Nanobody designs against an archaeal acylphosphatase

Target, acylphosphatase: MTDCVKTAIIRIGWGTLDEELITAEVRFSGKVQGVNFRRNASYVSARYGVTGWIRNAEDGTVEACFSGTKTSVMEVIRECRDLPGAMVSGSQVRLANYTDYREFSIRR

Starting nanobody, numbered sequentially along the chain: QVQLQESGGGLVQAGSSLRLACAATGSVSGIRYMGWYRQAPGKQRGMVAIISDDGLEFYADSVKGRFTISRDNAKNTVYLQMNSLKPEDTATYYCHAAKVYTGAGGVSNDAYWGQGTQVTVSS

Predicted starting complex, target first:
């Protein structure tokens, strides 16, 4: 059997990036407060195994931090734009170095 | 099976613009994400920009405000408009496409890559 090191080298070549872990910092604009946005986003995050946090900001936006595989994080952000009751007019996304959160929490 | 063909690379002076294009052929139904990664000699391949089939855009911080990604779903083609090019943008640019699957074990994807196109920005 080949060594674990050789196997790891082969897997980091031109292959898939679906296991890359990222953190995304997102600010959602629009009608996003007072509409269950944070609760609904937490359910979406749980479905995709995404951790992090979400909070209402004083300027009327919602701030979130999503950690997980790149595909999962992108899917959560995409679905959050269509959450029921909300009208998302903008989403500003900044990709950041991975931060390992134990859960997805709603913050005040 | 998805095949990706890039075009539009080249050698340009700093401050110039280039537009990359990438057409997907083959089993193109269900491609959720298309975009661009780049790799300079001695560096790891990094994301440049990604766009979803419903128009959500993701950018690396280093290119935000200078590069614009767009997508024509009918032609299965993604474009990268690169303005205000800097020598630091010199790299091989790879087209990327992903189909997304959800299931009991979470989210996974099938990733597809082009052969790459060289962009060289001289000072």
């Amino acid at each position: 059997m080949t060594d674990c090191v050789k196997t790891a080298i082969i897997r980091i070549g031109w292959g898939t990036l679906d296991e890359e872990l990222i953190t995304a910092e997102v600010r959602f604009s629009g009608k996003v407060q007072g509409v269950n946005f944070r609760r609904n986003a937490s359910y979406v995050s749980a479905r995709y195994g995404v951790t992090g946090w979400i909070r209402n900001a004083e300027d009327g936006t919602v701030e979130a931090c999503f950690s997980g595989t790149k595909t999962s994080v992108m899917e959560v952000i995409r679905e959050c734009r269509d959450l029921p009751g909300a009208m998302v007019s903008g989403s500003q996304v900044r990709l950041a170095n991975y931060t390992d959160y134990r859960e997805f929490s709603i913050r005040r | 099976q998805v095949q990706l063909q890039e075009s539009g690379g080249g050698l340009v002076q700093a401050g110039s613009s280039l537009r990359l294009a990438c057409a997907a052929t083959g089993s193109v139904s269900g491609i959720r994400y298309m975009g661009w990664y780049r790799q300079a000699p001695g560096k790891q391949r990094g994301m440049v920009a990604i766009i979803s089939d419903d128009g959500l855009e993701f950018y690396a911080d280093s290119v935000k405000g200078r590069f614009t990604i767009s997508r024509d779903n009918a032609k299965n083609t993604v474009y990268l408009q690169m303005n205000s090019l800097k020598p630091e943008d010199t790299a091989t640019y790879y087209c990327h496409a992903a189909k997304v699957y959800t299931g009991a074990g979470g989210v996974s994807n099938d990733a597809y890559w082009g052969q790459g196109t060289q962009v060289t920005v001289s000072s």

All structures and outcomes here are model-based predictions, and none has been tested experimentally.

The first design, D54E+L56V+N109R+A111Y, is predicted to bind much more weakly than the starting nanobody, which serves as the reference. Originally, binder D54 forms a salt bridge with target R78, L56 lies against target I77, R78 and R81, and N109 hydrogen-bonds to target T71. A shorter valine or bulkier arginine could disturb these contacts, but the variant has no reliable placement, so the cause is unknown.

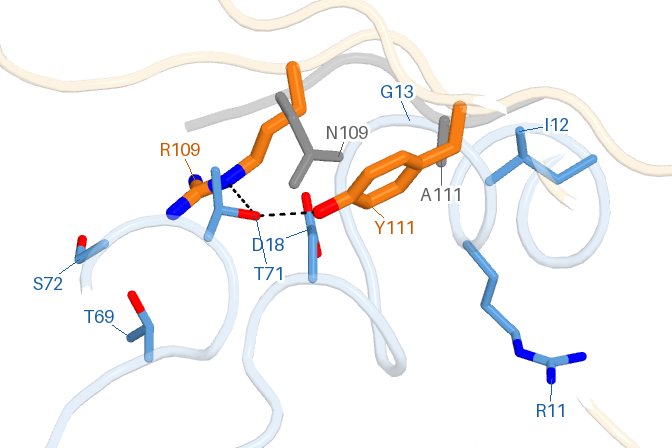
N109R and A111Y near target D18, T71 and S72, with old side chains gray, new ones orange and target residues blue. In every panel, a dashed line is a polar contact in that particular model; the text follows the consensus of the predictions, so the two can differ.

I50P+L56N+F58Y+N109F also gives much weaker predicted binding. In the reference, binder I50, L56 and F58 cover a hydrophobic patch made of target M74, I77 and V93. Added polarity and a strand-disrupting proline plausibly suit it poorly, though no dependable pose emerges to show this.

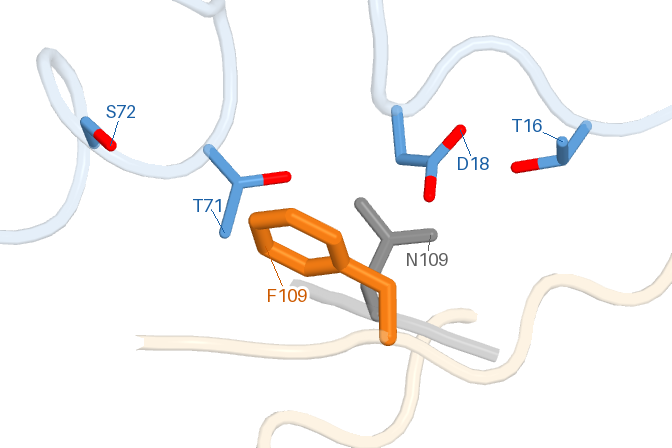
N109F overlaid on the earlier pose, near target T16, D18 and T71.

With R32K alone, the nanobody is predicted to bind far more weakly. Binder R32, in CDR1, pairs with target E75 while resting against the like-charged target R78. Lysine keeps the charge, yet the model can no longer place the nanobody with confidence.

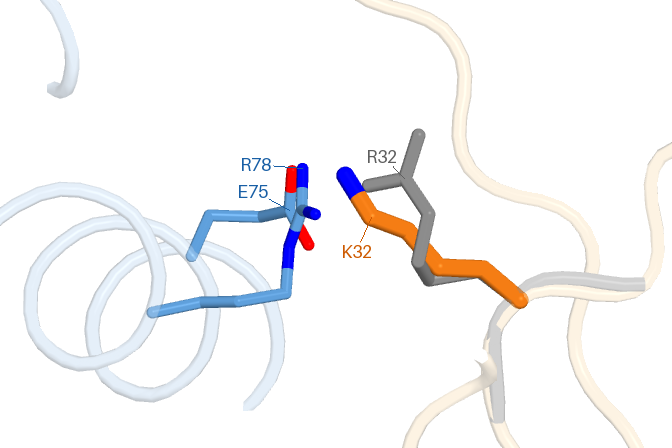
R32K overlaid on the earlier pose, beside target E75 and R78.

T102R is predicted to bind more tightly and becomes the reference. In CDR3, the threonine simply leans on target Y48, whereas arginine also hydrogen-bonds to it, despite the nearby positive charge of target R47. The pose shifts, adding salt bridges from binder D53 to target R78 and from binder D54 to target R81, and bringing binder F58 against target L95. The gain may come from both the new bond and this reseating.

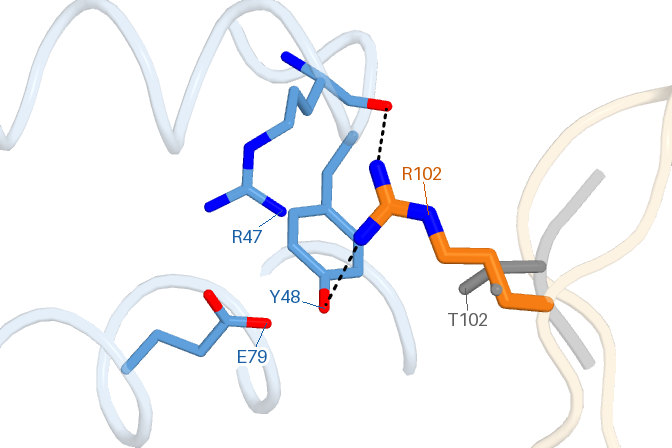
T102R with target R47, Y48 and E79.

Repeated on this new reference, R32K is again predicted to bind much more weakly. This time the lysine visibly keeps arginine's contacts with target E75 and R78. The pose moves and binder D54 loses its bridge to target R81, but the contacts hardly explain so large a drop.

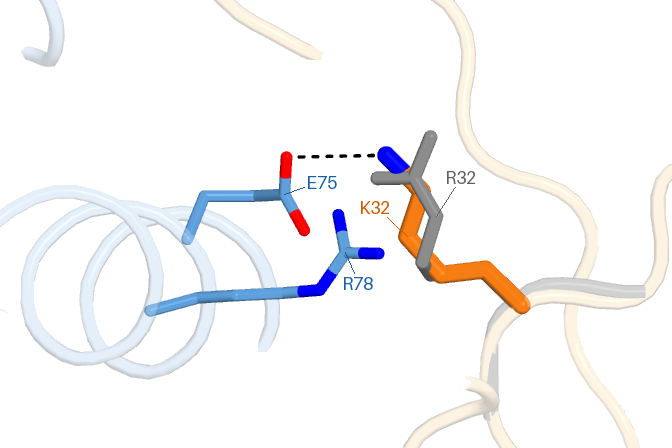
R32K beside target E75 and R78, with the old binder overlaid on the new pose.

For Y33K+S52L+F58L+V107Y, the prediction is much weaker binding, with no trustworthy pose. Binder Y33 normally nestles against target M74 and E75, hydrogen-bonding to their backbone and to the glutamate. Binder V107 fits against target Y48, T71 and S72. Losing the rings at 33 and 58 or crowding position 107 could each contribute.

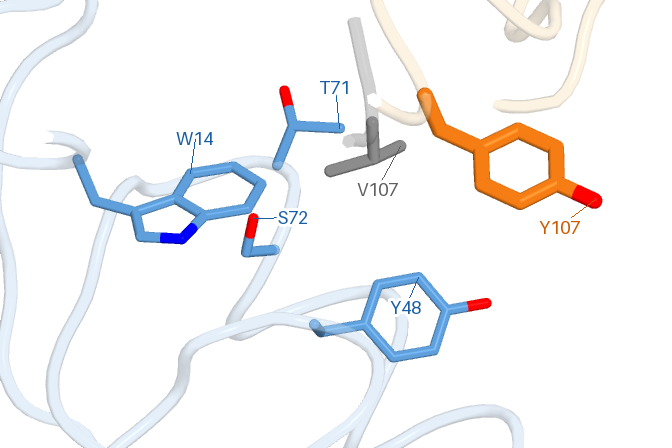
V107Y overlaid on the earlier pose, near target Y48, T71 and S72.

I50W+F58H+Y59V+V100P is likewise predicted to bind far more weakly, and its placement is uncertain. Binder I50 and F58 both touch target M74, so a much larger side chain next to a more polar one may spoil their shared fit. Proline could also reshape CDR3 where V100 meets target T71 and E75.

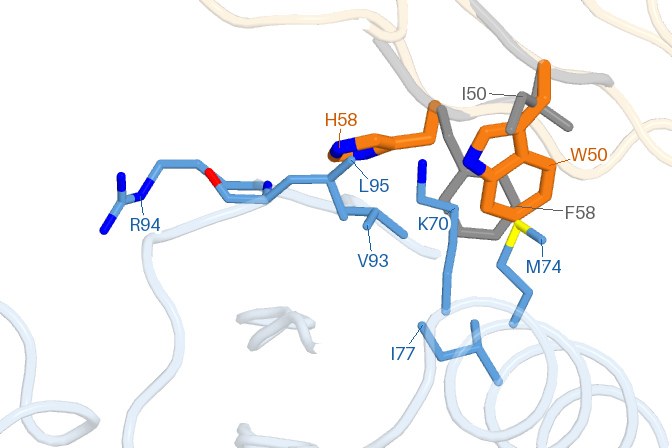
F58H and I50W overlaid on the earlier pose, near target M74, V93 and L95.

Y33H on its own makes predicted binding much weaker. Histidine still touches target M74 but loses all of tyrosine's hydrogen bonds and its contact with target E75, probably because it cannot reach as far. Binder L56 also leaves target R78, and new hydrogen bonds from binder Y37 and H96 to target E20 and K70 do not compensate.

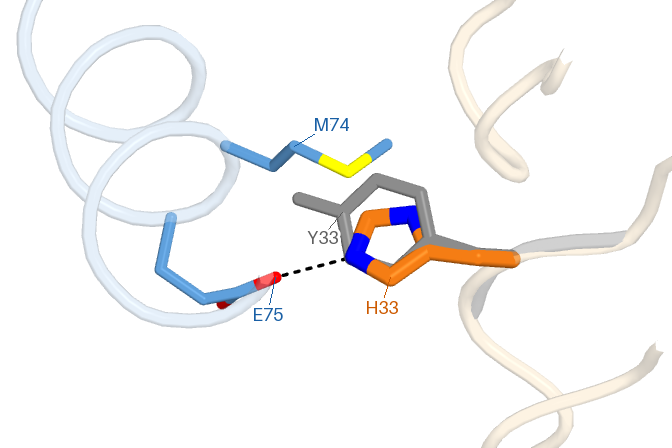
Y33H beside target M74 and E75, with the old binder overlaid on the new pose.

The model expects Y33D+D53G+F58Y+R102G to bind much more weakly and cannot settle on a pose. These replacements remove the side chains that bond to target E75, R78 and Y48. Aspartate at 33 would also face the negative E75, although its share of the loss cannot be separated out.

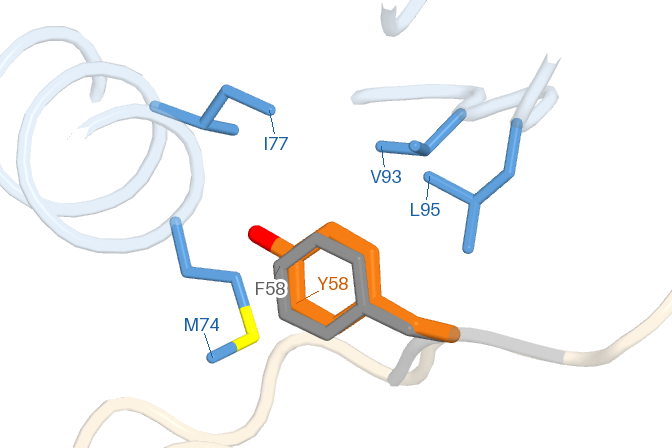
F58Y overlaid on the earlier pose, near target M74, I77, V93 and L95.

G106T is predicted to bind more weakly. Neither residue makes lasting contact with the target, though binder D53 loses its bridge to target R78. Glycine may allow a CDR3 shape that the branched threonine resists, but the contacts do not establish this.

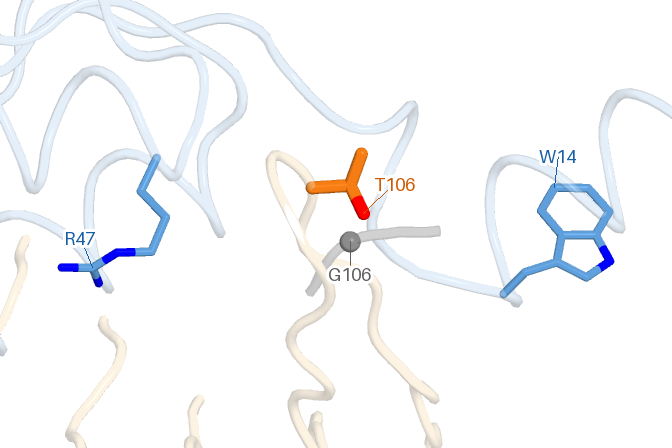
G106T with target W14 and R47.

Y33L+S52D+L56E+R102Y leads to far weaker predicted binding and no credible placement. Leucine cannot supply the side-chain hydrogen bonds of binder Y33. The new acids might seem to suit target R78 and R81, but glutamate at 56 also puts charge where leucine covered target I77.

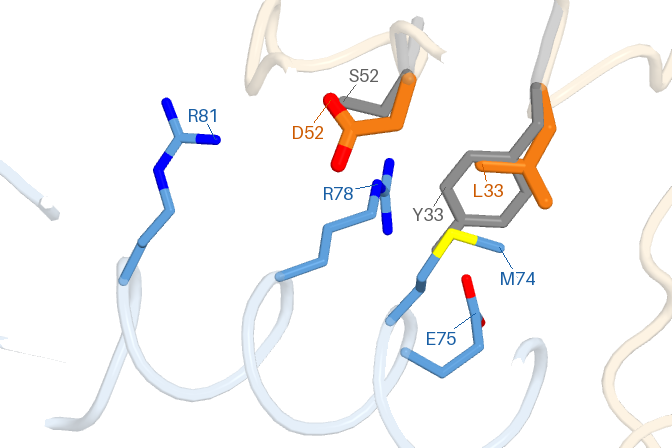
Y33L and S52D overlaid on the earlier pose, near target M74, E75, R78 and R81.

V28T+I31L+A98E+R102H is predicted to bind more tightly and takes over as the reference. Binder positions 28 and 31 make no steady target contact before or after. Where A98 made none either, E98 forms a salt bridge with target K70 and a hydrogen bond to target T71. Binder H102 keeps the bond and contact with target Y48, adds a hydrogen bond to target E75, and no longer sets a positive charge beside target R47.

Binder M47 and H96 also engage target K70, and binder Y37 bonds to target E20. The bridge from binder D53 to target R78 disappears, so it seems dispensable. Both CDR3 replacements look helpful, but neither is tested alone.

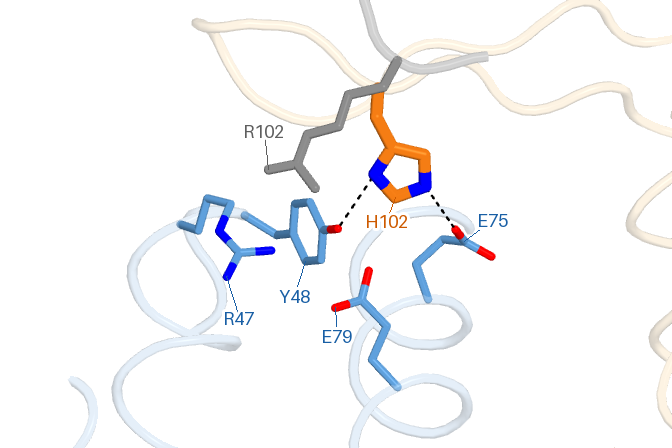
R102H with target R47, Y48, E75 and E79.

R32I is predicted to bind about as tightly as the reference and is not kept. Isoleucine still rests against target R78, giving up both the attraction to target E75 and the repulsion from R78, which may roughly cancel. Binder D54 also loses its bridge to R78. Position 32 therefore seems not to need a charge here, which leaves lysine's poor showing in the earlier backgrounds unexplained.

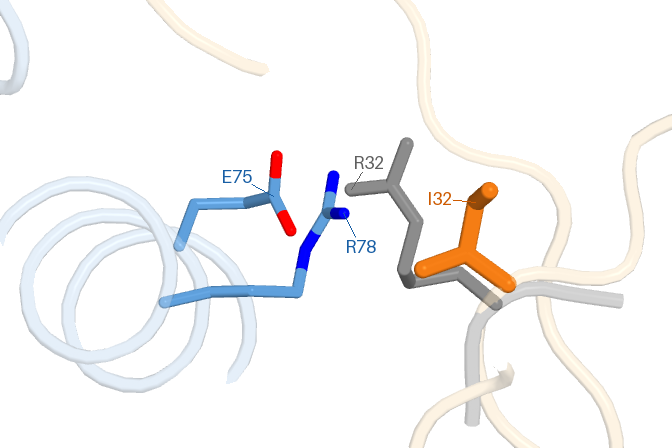
R32I beside target E75 and R78.

With L56A+F58W+E98Y+H102R, predicted binding becomes much weaker and the pose unreliable. Alanine offers less cover for target I77, tryptophan may crowd the patch around target M74, and tyrosine cannot form a salt bridge with target K70. Arginine at 102 worked earlier, so it is an unlikely sole cause.

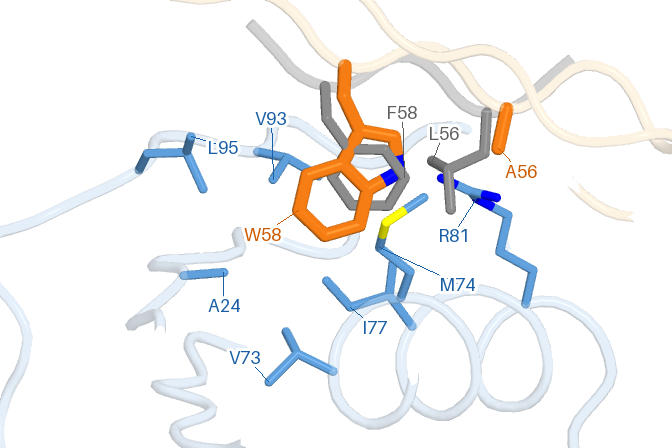
F58W and L56A near target M74, I77, R81, V93 and L95.

Y33S is predicted to bind more weakly. Serine only grazes target M74 and makes none of tyrosine's hydrogen bonds, while binder Y37 and H96 lose their bonds to target K70. Binder D53 regains its bridge to target R78, but that is not enough. As with histidine, the likely problem is reach: tyrosine holds its hydroxyl at the far end of a ring.

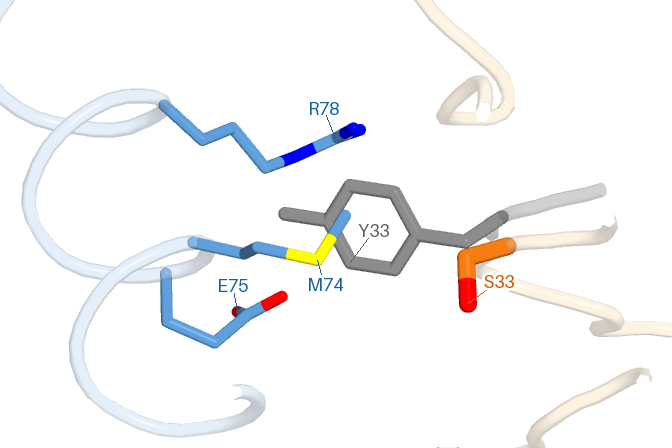
Y33S near target M74, E75 and R78.

R32Y+F58L+V100F+N109L is predicted to bind far more weakly, with no well-defined pose. Leucine at 109 cannot keep asparagine's hydrogen bond to target T71, phenylalanine at 100 may be too large beside target T71 and E75, and position 58 loses its ring. Which matters most is unresolved.

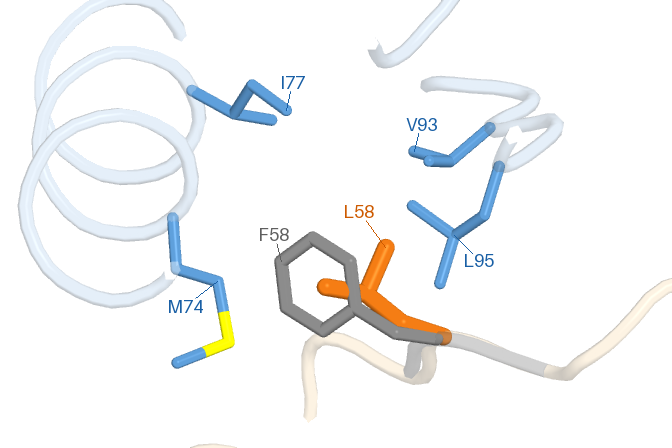
F58L overlaid on the earlier pose, near target M74, I77, V93 and L95.

The best design overall carries V28T+I31L+A98E+T102H relative to the start. It is predicted to bind much more tightly than the starting nanobody, with a confidently modelled interface.

Its sequence: QVQLQESGGGLVQAGSSLRLACAATGSTSGLRYMGWYRQAPGKQRGMVAIISDDGLEFYADSVKGRFTISRDNAKNTVYLQMNSLKPEDTATYYCHAEKVYHGAGGVSNDAYWGQGTQVTVSS

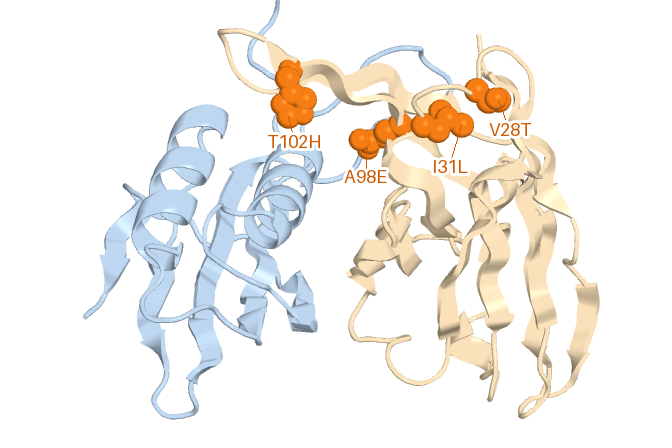
The final complex, with the target pale blue, the binder pale orange and side chains that differ from the start as orange spheres.

The predictions favor a binder that grips the target helix running from K70 to D82. The clearest requirement is tyrosine at binder position 33, lying against target M74 and E75 and hydrogen-bonding to both. In CDR3, they favor a hydrogen-bonding side chain at 102 that reaches target Y48, with histidine also reaching E75. The best design pairs this with an acid at 98 for target K70 and T71, compact valines at 100 and 107, and asparagine at 109 for T71.

Hydrophobic binder residues I50, L56 and F58 cover target M74, I77, V93 and L95, while binder D54 and D61 pair with target R78 and R94. These positions are changed only in combinations or not at all, so their individual needs are less certain. Binder position 32 accepts arginine or isoleucine. The predictions argue against lysine at 32, histidine or serine at 33, threonine in place of G106, and combined replacements that alter the size or polarity of the hydrophobic CDR2 residues.